Designing a minibinder against a BrnT family toxin

A phenylalanine on a helix of the target, a BrnT family toxin, sits in a site that mixes nonpolar side chains, charged groups and stretches of loop. The binder is a miniprotein of 91 residues. All structures and binding outcomes here are computed, and none has been checked by experiment.

Target sequence: MDDGSFQWDGDKAARNVAVHGITFETARSVFRDPFALEWTDTREAYGEERYVILGMVENRLLYVVYTLRGEAIRIISARGAEPQERRRYHDDNA

Starting binder: MKTVEISAKDAYVVWRLKLIYITVGGRVFVMEMSVEEALEKLREVWREVREKKKNREQAIEVLLRILSEAEGGVIVDVETGEEYRLRVVRR

Modelled complex:
Amino acid sequence: MDDGSFQWDGDKAARNVAVHGITFETARSVFRDPFALEWTDTREAYGEERYVILGMVENRLLYVVYTLRGEAIRIISARGAEPQERRRYHDDNA
Amino acid sequence: MKTVEISAKDAYVVWRLKLIYITVGGRVFVMEMSVEEALEKLREVWREVREKKKNREQAIEVLLRILSEAEGGVIVDVETGEEYRLRVVRR
């Protein structure tokens, strides 16, 4: 899928739904949260910067991994936030 | 170039990265920028909202002010195609 602002691999999107129950269509809305937290994901492969954004989508806190590909954001994975991540989101925004 | 004055109290902002829509009453404006630039502006928004403890209502003012400083603050009326300079006002 590629709409000029976002792109993703269709097979990865399907796997993400099977594993986490979250569509990448839903995950792209995380960028609308003005309270989102973002940081660099240093646990992945050297040479490709990956980012984590933690933000609210329709009353769900999502943990979304993405990278930049030219003029688009490429969504890599999306899952619900874990308890520690939820605490971080609320503590940093308190 | 004409100027449009927009208050955060009257505005609704939808950020689709490359396209940012500002709705005021029955009018819709759009600002277009690269995804990289939009993300830089979003990071600025996230930082300011967090550091200054803004609530959701105040966050719209932060969004509008940052957009007004981007690329000369030019937005386009979606219906007419006319360009306006965005000026943020407080009400």

Each round makes one substitution in the current lead, the best design so far. At first this is the starting binder, which the prediction cannot place reliably on the target.

In what direction, if any, does A59I, in the binder's second helix, move predicted binding? Downward. Isoleucine adds branched bulk where alanine has only a methyl group, but neither version docks convincingly, so no contacts explain the drop.

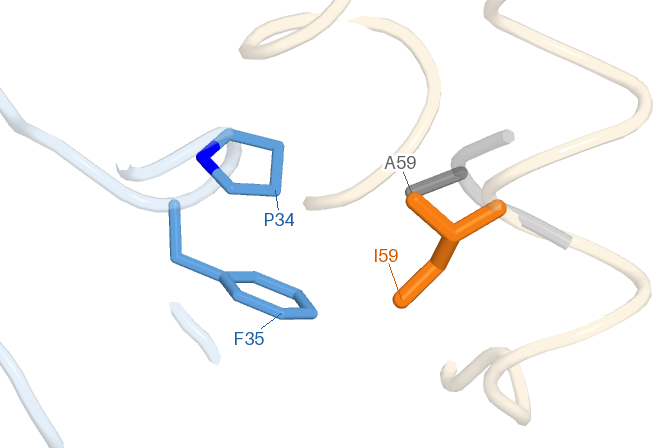
A59I near target Pro34 and Phe35, with the old side chain gray, the new one orange and target residues blue. Only one of the repeated predictions is pictured each time, with dashes for its possible hydrogen bonds; some don't hold up in repeat predictions, and the text doesn't count them.

Is V49I, in the binder's first helix, a substitution we would regret ordering? Probably, since modelled binding gets worse. The side chain grows by one carbon and stays nonpolar. With the binder's placement still uncertain, the cause is unclear.

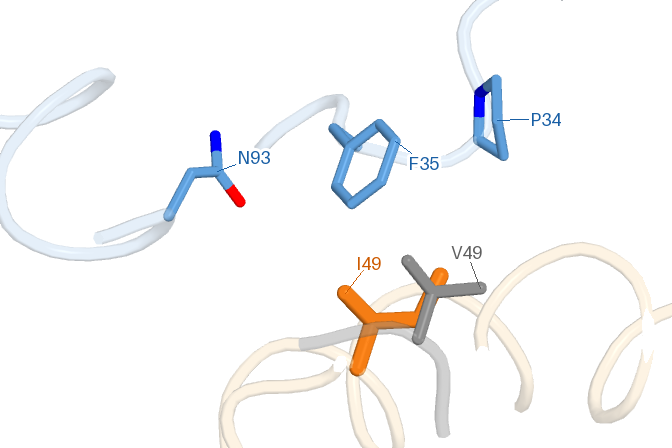
V49I with target Pro34, Phe35 and Asn93.

Suppose we introduce W46Q in the same helix: what happens to binding? It is predicted to decrease. A broad aromatic ring gives way to a smaller polar amide, which may remove useful packing surface, though there is no dependable complex to confirm this.

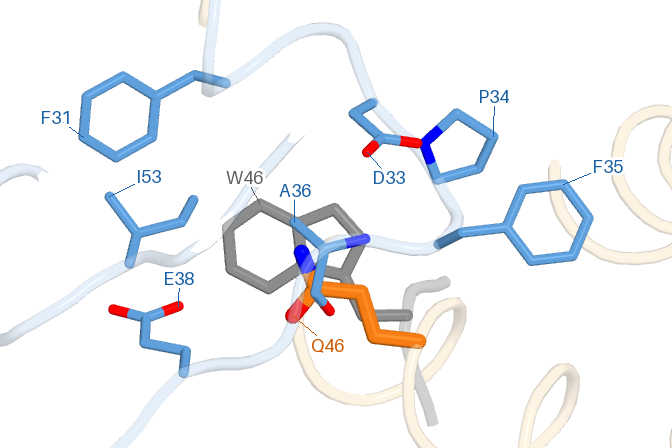
W46Q among target Phe31, Asp33, Pro34, Phe35, Ala36, Glu38 and Ile53.

Does V14Y, in the binder's second strand, lose or gain affinity relative to the current lead? It loses predicted affinity. Tyrosine offers a large ring and a hydroxyl in place of compact valine, yet the binder finds no definite seat.

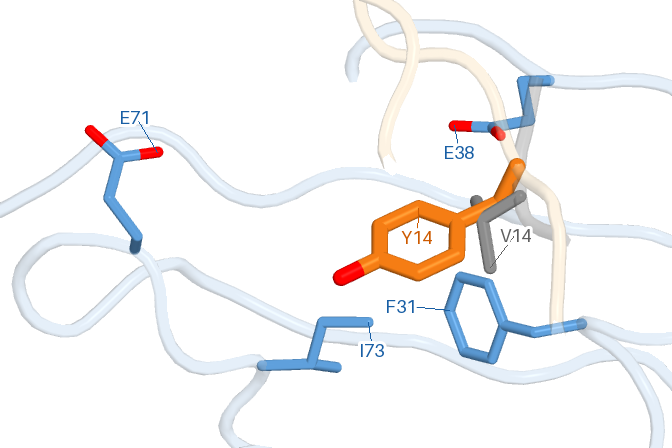
V14Y with target Phe31, Glu38, Glu71 and Ile73, the old binder laid onto the new pose.

Which way, if either, does V49Y move computed binding? Downward. Both larger replacements for binder Val49 fare worse, which may mean that space is limited, although no reliable contacts support that reading.

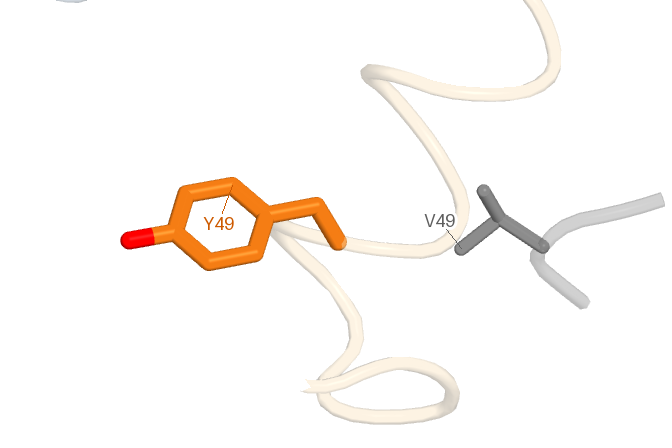
V49Y, the old binder laid onto the new pose, with no target residue close enough to draw.

Would we regret ordering R16K, in a binder loop? Probably, as binding is expected to weaken. Lysine keeps the positive charge while trading arginine's flat guanidinium group for an amine, and the docking remains unresolved.

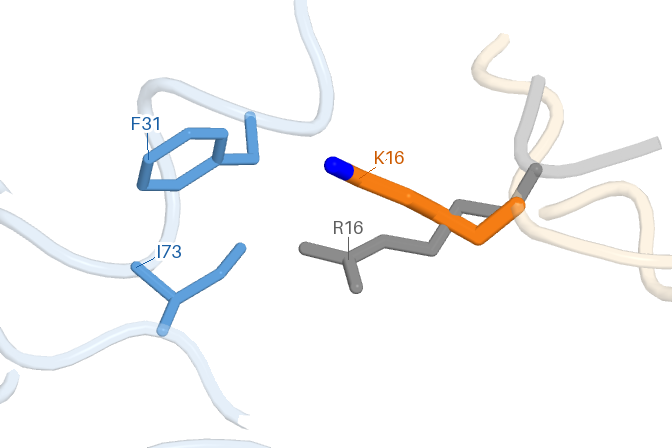
R16K with target Phe31 and Ile73, the old binder laid onto the new pose.

What happens to binding if we put K18E into that loop? Predicted binding decreases. The charge flips from positive to negative, but the complex is too uncertain to show why that hurts.

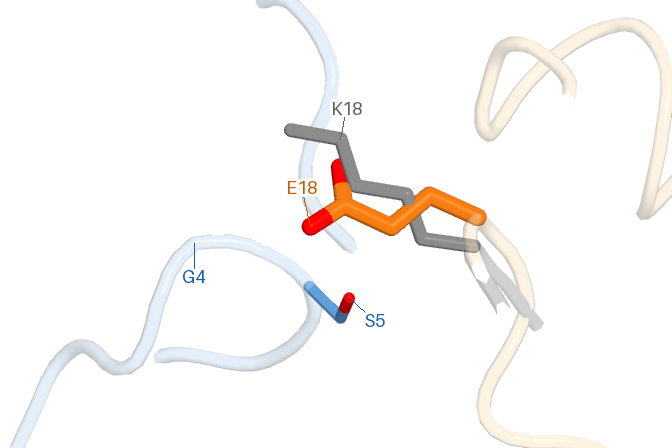
K18E beside target Gly4 and Ser5.

Does the R16G variant gain affinity or lose it? It loses affinity in the prediction. Glycine removes the side chain and can loosen the loop. Simply deleting this positive charge does not settle the binder onto the target, and the starting design remains the current lead.

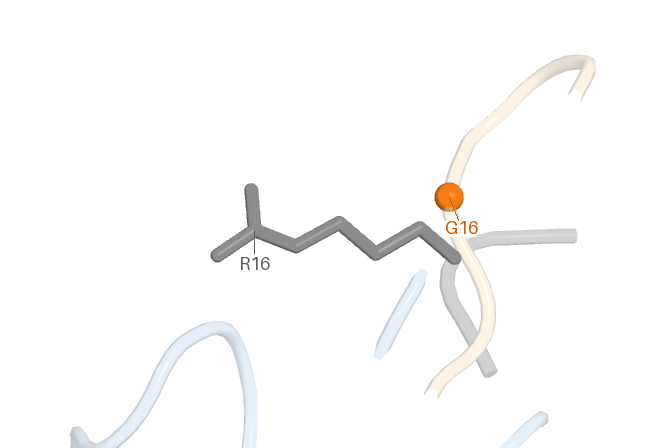
R16G, the old binder laid onto the new pose, with no target residue within drawing distance.

In what direction, if any, does R16E move modelled binding? Upward, by a large margin. The previously unplaced binder now takes a defined position, with its Glu16 forming salt bridges to target Arg28 and Arg32. Charge complementarity is the likely reason: arginine or lysine would repel this pair, glycine offers it nothing, and glutamate attracts it. R16E is carried forward.

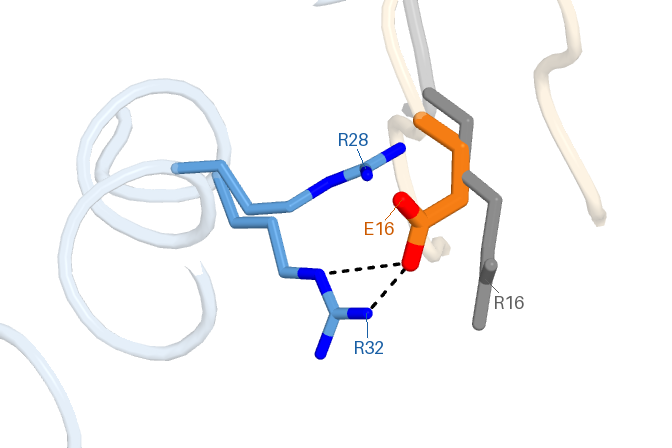
R16E with target Arg28 and Arg32.

Is L17F, at the next loop position, an order we would regret? No, it improves predicted binding. Binder Leu17 rests against target Phe6 and Ile73. Phenylalanine keeps both, reaches target Phe31 and adds a backbone hydrogen bond to target Ser5, so the ring appears to fill this nonpolar patch better. Nearby, binder Lys18 trades packing against target Ser5 for a hydrogen bond to the backbone of target Gly4, and binder Leu39 leaves target Ile73. L17F joins the current lead.

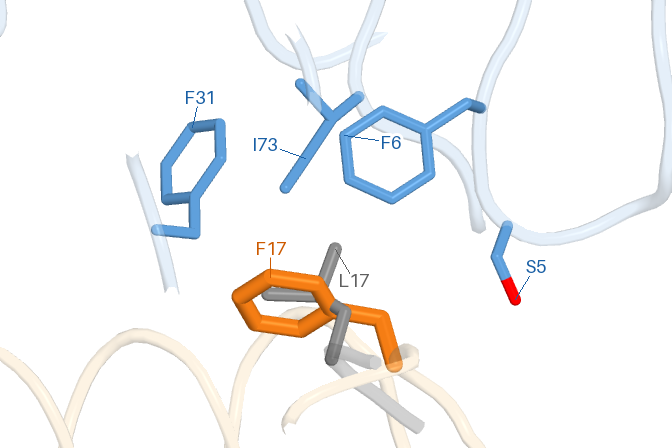
L17F with target Ser5, Phe6, Phe31 and Ile73.

Say we introduce A59Y in the second helix: what becomes of binding? It falls sharply in the prediction. Binder Ala59 nestles against target Pro34 and Phe35, whereas tyrosine keeps only Pro34. Binder Glu16 loses its salt bridge to target Arg28, and both it and binder Phe17 lose backbone hydrogen bonds to target Ser5. New hydrogen bonds from binder Lys18 and Val35 to target Glu71 do not compensate. Bulk here probably shifts the whole binder, a reading consistent with A59I. Alanine stays.

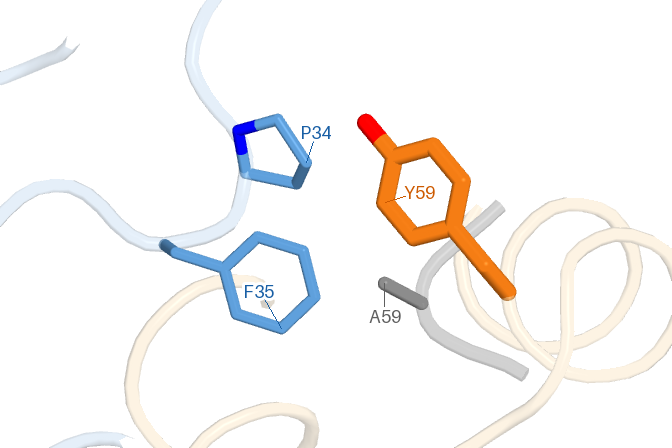
A59Y beside target Pro34 and Phe35.

Does L63Q, also in the second helix, lose or gain affinity against the current lead? It gains a great deal of predicted affinity. Binder Leu63 has no lasting contact with the target, and glutamine only grazes target Pro34. Elsewhere, binder Arg50 gains hydrogen bonds to the backbones of target Phe35 and Tyr89, while binder Lys18 exchanges its bond to target Gly4 for a backbone hydrogen bond to Ser5. The benefit therefore seems indirect, perhaps from an adjustment in how the helices sit. L63Q is kept.

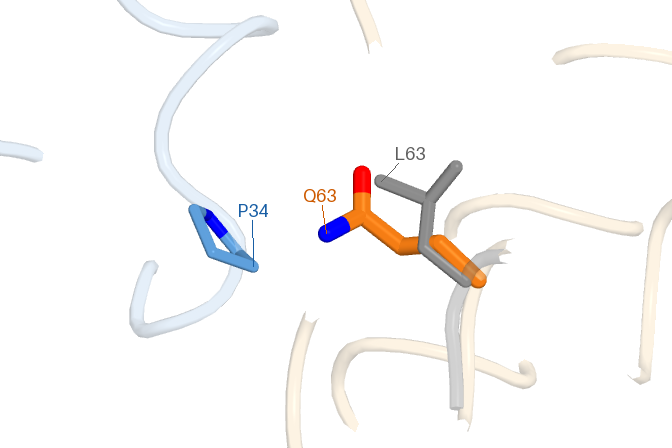
L63Q with target Pro34.

Which way, if at all, does E36W in the first helix move computed binding? Neither way; it stays about level. Binder Glu36 makes no persistent contact, and tryptophan merely brushes target Glu71. A large ring at the rim apparently buries too little to matter, and the current lead keeps glutamate.

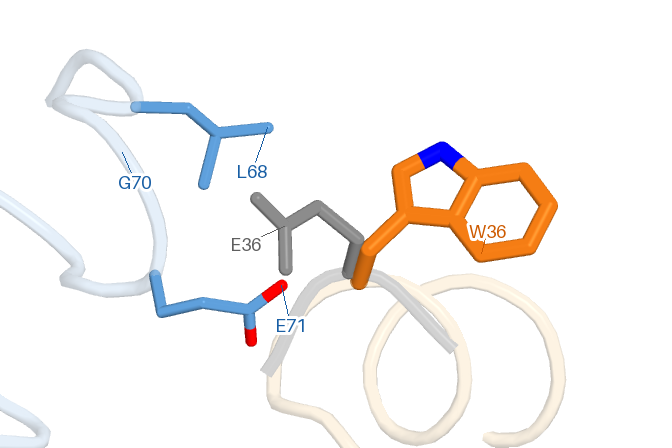
E36W near target Leu68, Gly70 and Glu71.

Would we be sorry to order W15V, in the second strand? Probably, because predicted binding gets far worse. Binder Trp15 touches target Phe31 and Arg32 only lightly, yet with valine the binder can no longer be placed reliably. Such slight contacts do not explain the loss; the ring may instead support the binder's own shape. Tryptophan is retained.

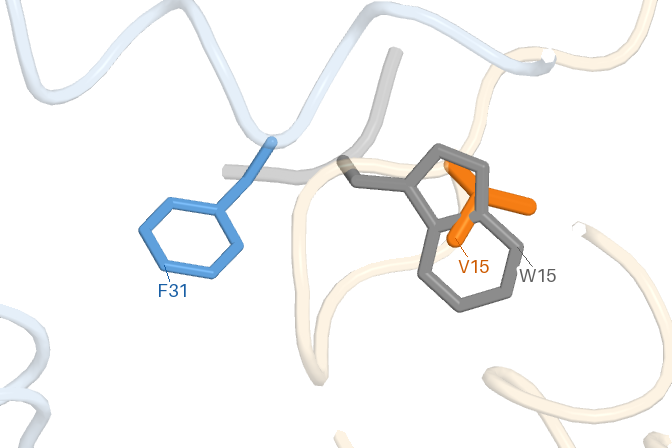
W15V with target Phe31.

If we introduce W46Y in the first helix, what happens to binding? It is predicted to stay about the same. Binder Trp46 lies against target Phe31, Pro34, Ala36, Glu38 and Ile53 and hydrogen bonds to the backbone of Asp33. Tyrosine still meets Pro34, Ala36 and Ile53 and bonds to the backbone of Phe31 instead, while binder Val45 picks up target Pro34. Given the poorer result with glutamine, an aromatic ring bearing a hydrogen bond donor seems to be what counts. The current lead is unchanged.

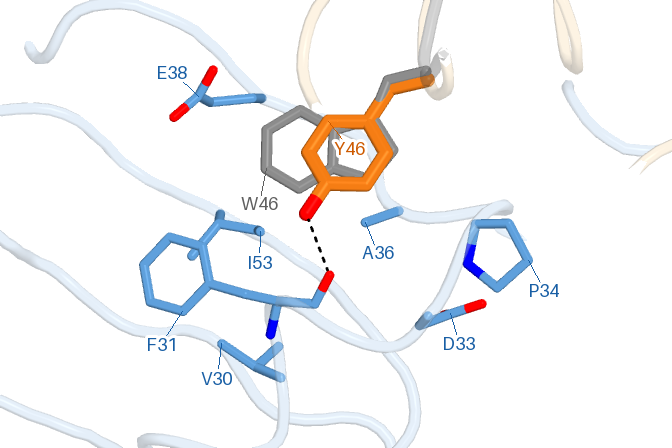
W46Y among target Val30, Phe31, Asp33, Pro34, Ala36, Glu38 and Ile53.

Does the W15M variant gain or lose affinity? It loses modelled affinity. Methionine skims target Phe31 and Arg32 much as tryptophan does, while binder Leu39 loses target Tyr66 and binder Val45 gains target Pro34. A long, flexible side chain may replace the ring's bulk better than valine can, though still incompletely. The substitution is dropped.

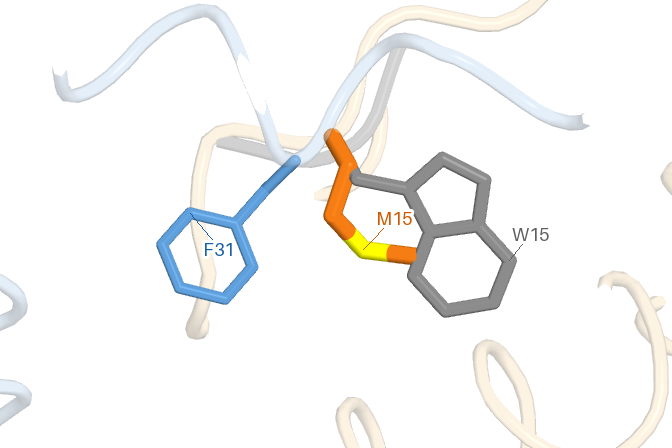
W15M with target Phe31.

The best design overall carries R16E, L17F and L63Q. It ranks far above the start, and its interface is predicted with confidence.

Final binder: MKTVEISAKDAYVVWEFKLIYITVGGRVFVMEMSVEEALEKLREVWREVREKKKNREQAIEVQLRILSEAEGGVIVDVETGEEYRLRVVRR

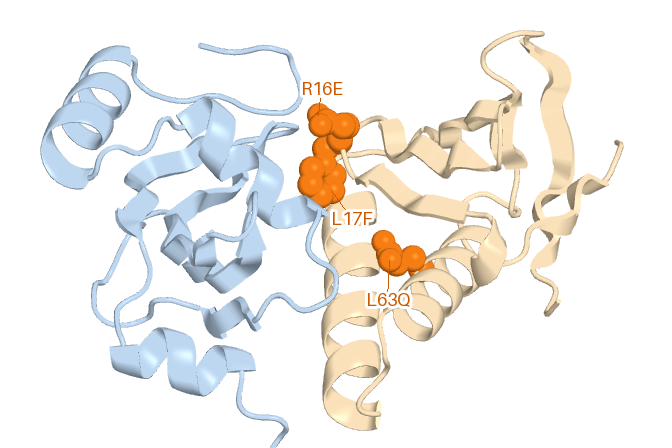
The whole final complex, with the target pale blue, the binder pale orange and the side chains that differ from the start as orange spheres.

Against this target, the predictions favor a binder loop with an acidic side chain at position 16, facing target Arg28 and Arg32, and an aromatic one at 17, against target Phe6, Phe31 and Ile73. In the first helix they favor tryptophan or tyrosine at 46. Around it, binder Val35, Leu39 and Leu42 supply nonpolar packing, Arg43 pairs with target Glu38, and Arg50 bonds to the target backbone, though no round varies these residues. In the second helix they prefer small alanine at 59 and glutamine over leucine at 63.

The predictions argue against a positive charge or glycine at binder position 16, bulk at 59, and smaller replacements for Trp15, however modest its contacts look. More tentatively, since those comparisons lack a reliable complex, they also favor keeping binder Val14, Lys18 and Val49.